Client: The target is an ABM domain-containing protein from Actinomycetota: MGSAFVVRYQTTQESAGENEKLVEAVFAELAREQPGGLSYASFKLDDGVSFVHVGVVEGDGNPLAASAAFHEFQRGIRERAPEGPVPSGATLIGSYGFSSDHNGNERQETDR

The starting design is a 66-residue minibinder: GPFEFEPTPLQRRLLAKLSPEARRKFVEVMRREAPKAPSLRAYRALFSWFLVMFVNNGPEAAFYFQ

The two are predicted to dock like this:
Amino acid sequence: MGSAFVVRYQTTQESAGENEKLVEAVFAELAREQPGGLSYASFKLDDGVSFVHVGVVEGDGNPLAASAAFHEFQRGIRERAPEGPVPSGATLIGSYGFSSDHNGNERQETDR
Amino acid sequence: GPFEFEPTPLQRRLLAKLSPEARRKFVEVMRREAPKAPSLRAYRALFSWFLVMFVNNGPEAAFYFQ
Repeated sequence: MGSAFVVRYQTTQESAGENEKLVEAVFAELAREQPGGLSYASFKLDDGVSFVHVGVVEGDGNPLAASAAFHEFQRGIRERAPEGPVPSGATLIGSYGFSSDHNGNERQETDR
Repeated sequence: GPFEFEPTPLQRRLLAKLSPEARRKFVEVMRREAPKAPSLRAYRALFSWFLVMFVNNGPEAAFYFQ
């Protein structure tokens, strides 16, 4: 059972593309490093400038803090999103279908 | 310590990167946000996000919390 967070903000029109590329770099790094204890998803809303990030963290740390790509995403966020982001703590009340392709980090040979 | 939990080694290294002003504002923000978290685990998850935000944006990150 993990804690959740939600982050919502809007970029300027001029920086939305850069913001999206920085977010994609975070997910590329996560795919390579496959840290345990994090479920994470990011959305660009249909207005093309609003972003929502949701995550669930197991344990006492957030693996994103160790991510160089996440640090690069955070660097300069004030220029891209002058009025945000403001993270909120949350309770996960349900999920379905997001992390269906776990490569087996949570499954062992003894799992039936 | 100033938090409801013992920071991890990585969190301690990141805290050490903060200027004195950024650290003071980070502590102030975390004190305000701690009561809003639904649990200690939710607070710890936010702690890391906010810490990285302050490390990479300096004390001005506090303005996002109105």

How does it sit?

Consultant: The structures are models, and every verdict on binding is likewise computed rather than measured. The binder's third helix lies across the target, setting W49 among hydrophobic target residues including F5, V7, L64, F70 and P87. Further along, binder V52 and N56 meet the target helix bearing H71 and Q74. From the fourth helix, E60 and Y64 reach target R78, while L10 in the first rests against target A65 and A66. Each variant is compared with the parent sequence, meaning the best design so far.

Client: True or false: the L10V variant binds less tightly than the parent sequence.

Consultant: False; predicted binding is roughly equal. Valine keeps leucine's contacts with target A65 and A66, and binder L14 now touches A65 too. A smaller hydrophobic group seems adequate but offers no advantage, so L10 stays.

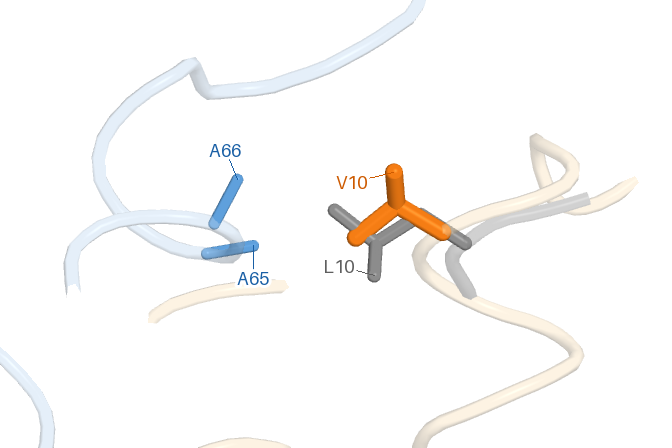
L10V beside target A65 and A66, with the old side chain gray, the new one orange and target residues blue. Dashes in these pictures mark polar contacts in a single prediction; the text follows the consensus of the predictions, so the two can differ.

Client: Is the interaction likely to be reinforced by M53K?

Consultant: No, it is predicted to be undermined. Methionine in the third helix touches target P85, whereas the lysine variant has no reliably modelled position. A charge may be unwelcome beside that nonpolar ring.

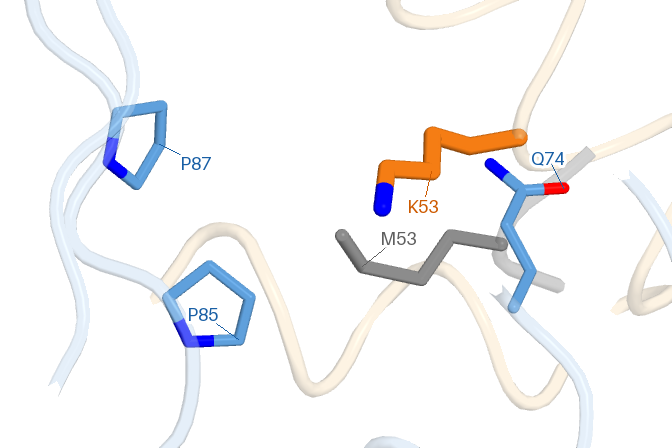
M53K with target Q74, P85 and P87.

Client: Is complex formation favoured or disfavoured by V52T?

Consultant: Disfavoured, in the prediction. Valine nestles among target A65, F70, H71 and Q74; with threonine, the binder's placement is uncertain. The two have similar shapes, so the likely cost is burying a hydroxyl in place of a methyl.

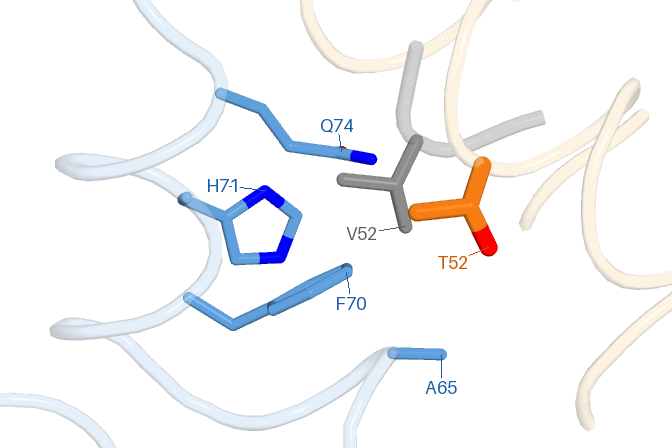
V52T among target A65, F70, H71 and Q74.

Client: True or false: the N56E variant binds less tightly than the parent sequence.

Consultant: False; it is predicted to bind much more tightly. Asparagine hydrogen-bonds to target H71 and R75. Glutamate keeps the H71 bond and forms a salt bridge with R75, a charge pairing that probably drives the gain. N56E is carried forward.

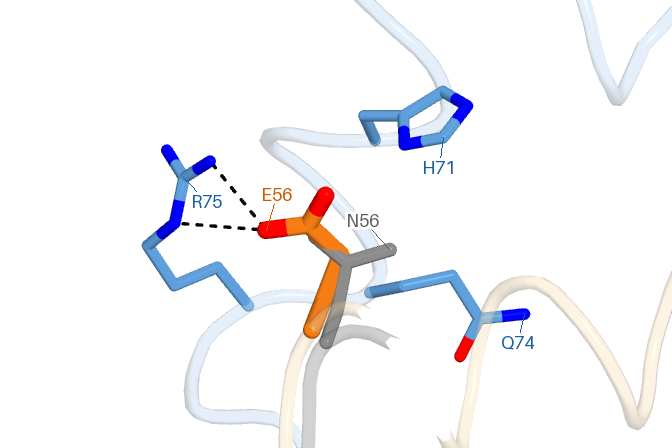
N56E with target H71, Q74 and R75.

Client: Is E56Y likely to reinforce the interaction?

Consultant: No, the prediction is a severe weakening. No dependable arrangement emerges for this complex. Tyrosine is bulky and neutral, so it cannot reproduce glutamate's salt bridge to target R75.

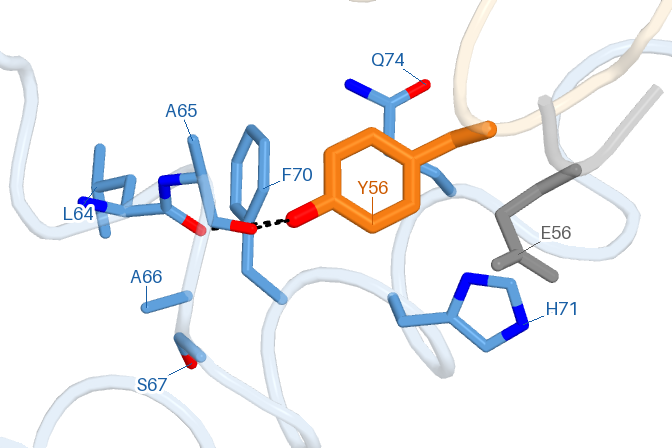
E56Y near target A65, F70, H71 and Q74.

Client: Is complex formation favoured or disfavoured by P38D/R44S?

Consultant: Favoured, as modelled. In a binder loop, P38 touches target G89 and A90, while D38 hydrogen-bonds to target T91. In the third helix, S44 trades arginine's salt bridge with target D60 for a hydrogen bond to the target's G61 backbone. Neither change can be credited alone, and both enter the parent sequence.

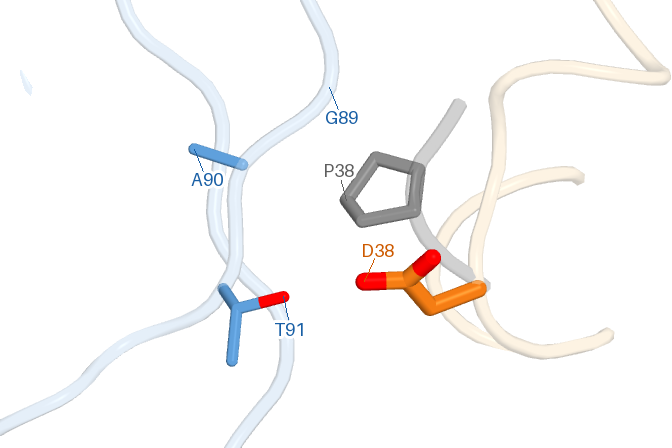
P38D with target G89, A90 and T91.

Client: True or false: the R41H/W49L variant binds less tightly than the parent sequence.

Consultant: True, far less tightly by prediction. H41 keeps arginine's contact with target G59 and adds a hydrogen bond to its backbone. L49 still touches target F5 and F70 but no longer reaches V7, L64 or P87, suggesting an underfilled pocket.

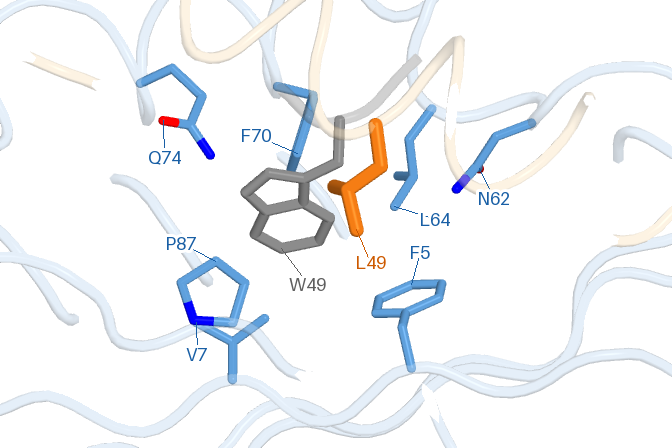
W49L, from R41H/W49L, among target F5, V7, L64, F70 and P87.

Client: Is the interaction likely to be reinforced by W49L alone?

Consultant: No, it is expected to weaken. The same pocket contacts disappear, and binder Y64 loses hydrogen bonds to the target backbone at I77 and A81, as it does in the pair. The drop is milder here, implying that R41H adds to the damage despite its hydrogen bond.

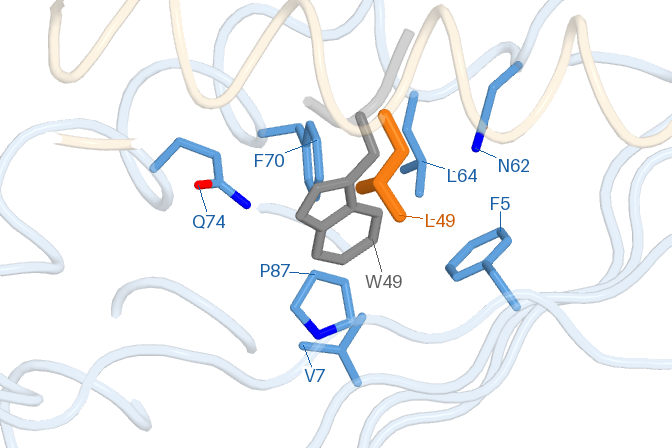
W49L alone among target F5, V7, L64, F70 and P87.

Client: Does A45N favour or disfavour complex formation?

Consultant: It is predicted to favour it strongly. Alanine in the third helix only touches target V57. Asparagine preserves that contact and hydrogen-bonds to target N62 and to both the side chain and backbone of S3. Its amide can donate and accept hydrogen bonds, which seems to suit this polar patch. A45N is kept.

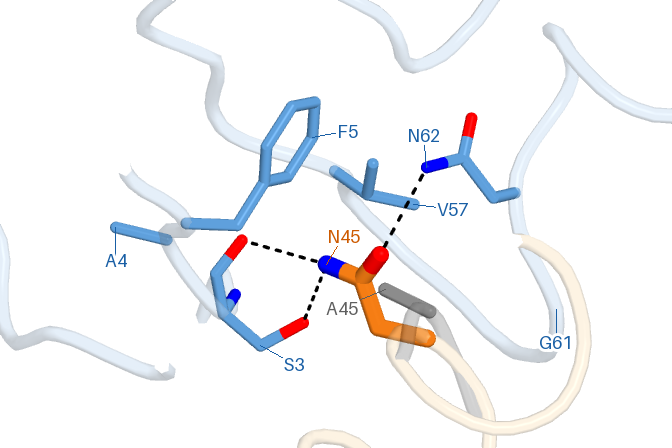
A45N with target S3, V57 and N62.

Client: True or false: the A42P variant binds less tightly than the parent sequence.

Consultant: True, and the computed loss is large. Proline presses on target S3, which alanine only grazes, but binder R41 loses a salt bridge to target D60, and binder N45 its bond to target N62. Lacking a backbone NH, proline may distort this part of the third helix.

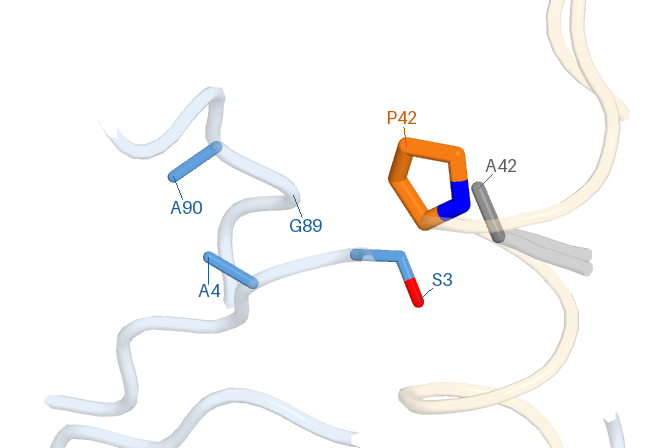
A42P near target S3, A4, G89 and A90.

Client: Is R41T/N45F likely to reinforce the interaction?

Consultant: No, it is predicted to undermine it. T41 bonds to the target's G59 backbone but forfeits the D60 salt bridge. F45 lies against target F5, V57, N62 and P87 without asparagine's hydrogen bonds. The added packing apparently fails to repay the lost polar contacts, though the blame cannot be apportioned.

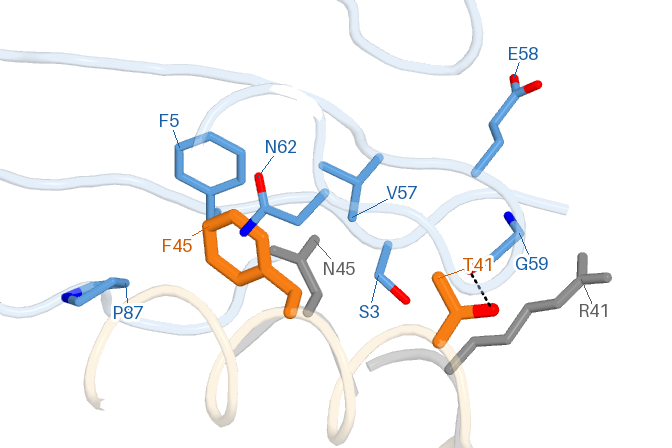
R41T/N45F with target S3, F5, V57, G59, N62 and P87.

Client: Is complex formation favoured or disfavoured by M53G?

Consultant: Disfavoured, according to the prediction. In this parent sequence methionine only brushes target Q74, P85 and V86, and glycine just Q74. Yet binder W49 and Y64 also lose contacts, perhaps because flexible glycine loosens the helix.

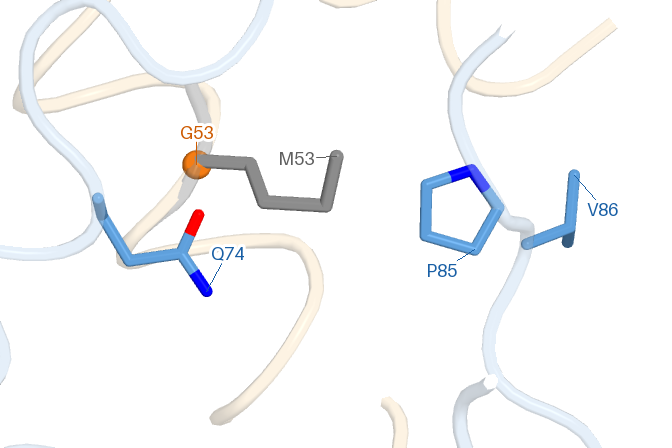
M53G near target Q74, P85 and V86.

Client: True or false: the S44V variant binds less tightly than the parent sequence.

Consultant: True, as modelled. Valine has no hydroxyl to bond with the target's G61 backbone and merely skims D60 and G61. Binder R41 also loses its salt bridge, so serine may help seat the helix against this target loop.

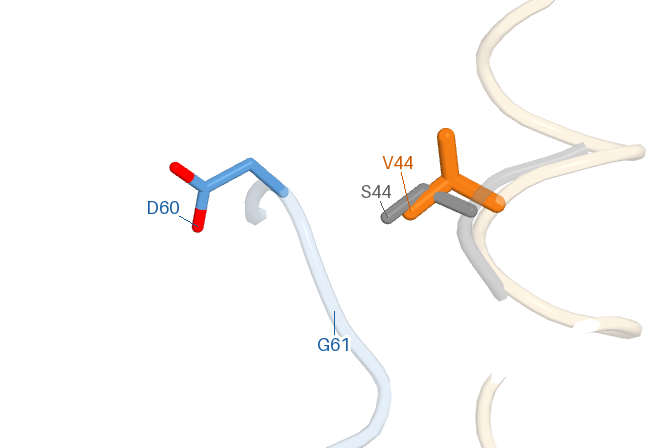
S44V beside target D60 and G61.

Client: Is the interaction likely to be reinforced by V52F?

Consultant: No, it is expected to be greatly undermined. Valine fits against target A65, F70, H71 and Q74, but the phenylalanine variant cannot be placed with confidence. The ring is probably too large for that space.

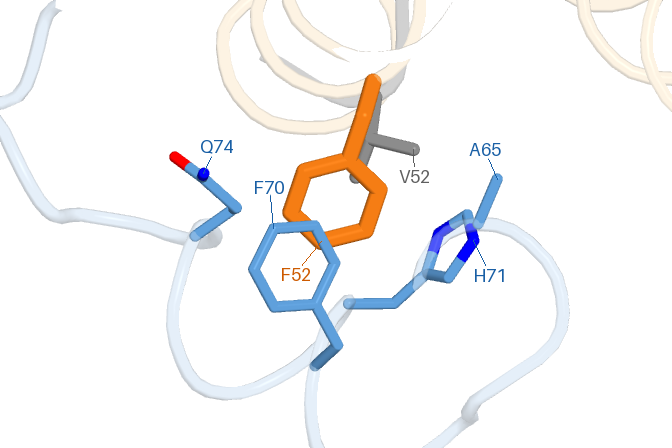
V52F laid onto the parent sequence's pose, with target A65, F70, H71 and Q74.

Client: Does L10Q favour or disfavour complex formation?

Consultant: It is predicted to disfavour it. Glutamine still touches target A66 but swaps packing against A65 for a hydrogen bond to its backbone. That bond may not cover the cost of stripping water from the amide.

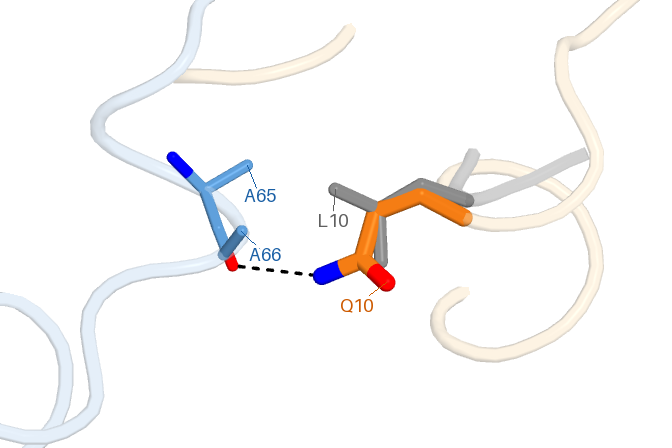
L10Q beside target A65 and A66.

Client: True or false: the L10K/F63Y variant binds less tightly than the parent sequence.

Consultant: True, by prediction. Lysine loses leucine's hold on target A65 and A66 and finds no lasting partner. In the fourth helix, either ring at 63 leans on target R78. This points toward L10K, although neither change is seen alone.

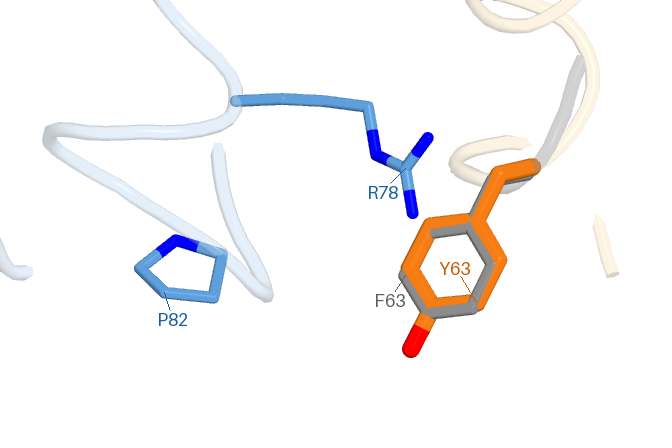
F63Y with target R78 and P82.

Client: Is E56I likely to reinforce the interaction?

Consultant: No, computed binding falls sharply, and no trustworthy pose results. Isoleucine can supply neither the hydrogen bond to target H71 nor the salt bridge to R75, which supports the case for glutamate.

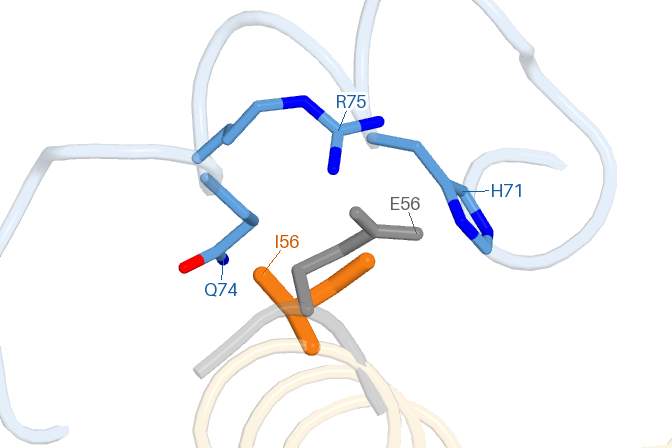
E56I with target H71, Q74 and R75.

Client: Is complex formation favoured or disfavoured by W49F?

Consultant: Heavily disfavoured, in the model. Phenylalanine touches target P85 and P87, abandoning F5, V7, L64 and F70, while binder R41 and N45 lose polar contacts. Aromatic character alone seems insufficient without tryptophan's size and shape.

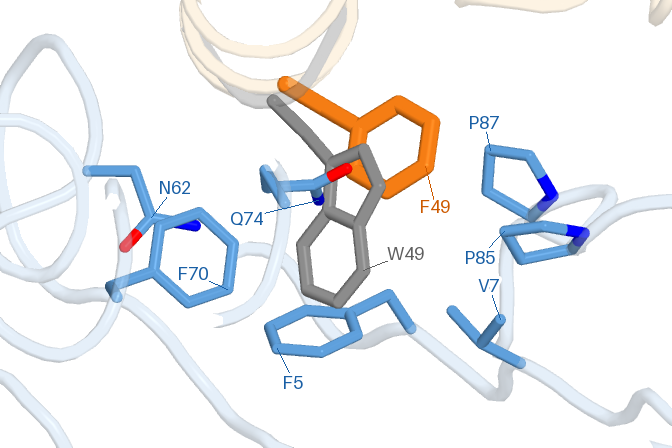
W49F among target F5, V7, F70, P85 and P87.

Client: True or false: the E56T/Y64H variant binds less tightly than the parent sequence.

Consultant: True; weaker binding is predicted. Threonine stays against target H71, Q74 and R75 but lacks glutamate's hydrogen bond and salt bridge. Histidine covers less of the target than tyrosine, keeping the backbone bond to G84 but not those to R78 and A81. Either change could be responsible.

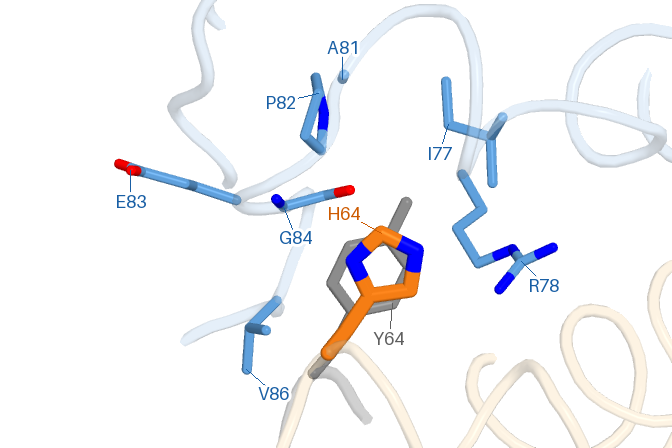
Y64H with target R78, A81, P82 and G84.

Client: Which design ranks highest overall?

Consultant: The P38D/R44S/A45N/N56E variant, which ranks far above the start and has a confidently predicted interface: GPFEFEPTPLQRRLLAKLSPEARRKFVEVMRREAPKADSLRAYSNLFSWFLVMFVENGPEAAFYFQ

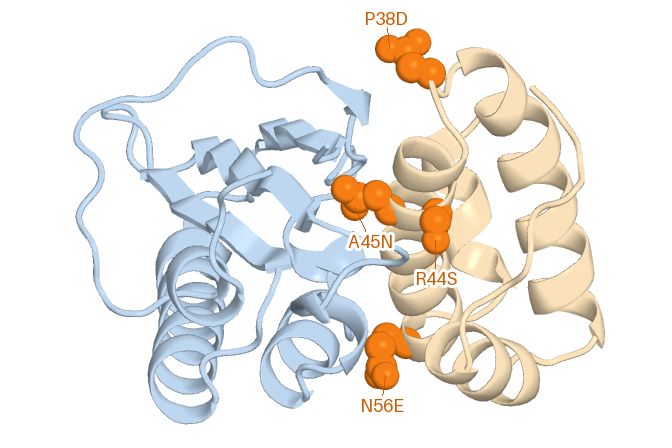
The whole final complex, with the target pale blue, the binder pale orange and the side chains of P38D/R44S/A45N/N56E as orange spheres.

Client: What does this target want from a binder?

Consultant: The predictions favour a helix with a closely fitted hydrophobic centre and polar contacts on either side. In the centre, they prefer tryptophan at binder position 49, for the pocket around target F5, V7 and F70, and valine at binder position 52.

On one side, binder E56 pairs with target H71 and R75. On the other, binder N45 bonds to target S3 and N62, supported by binder S44 and R41 at the target's G59 to G61 loop. Beyond that helix, the favoured design keeps a nonpolar side chain at position 10, with binder E60, F63 and Y64 gathered around target R78.

The predictions argue against shrinking binder W49, making V52 bulky or polar, removing the charge of E56, or putting a polar residue at 10. They also discourage valine at 44, proline at 42, and glycine or lysine at 53, so even lightly contacting positions in the helix need care.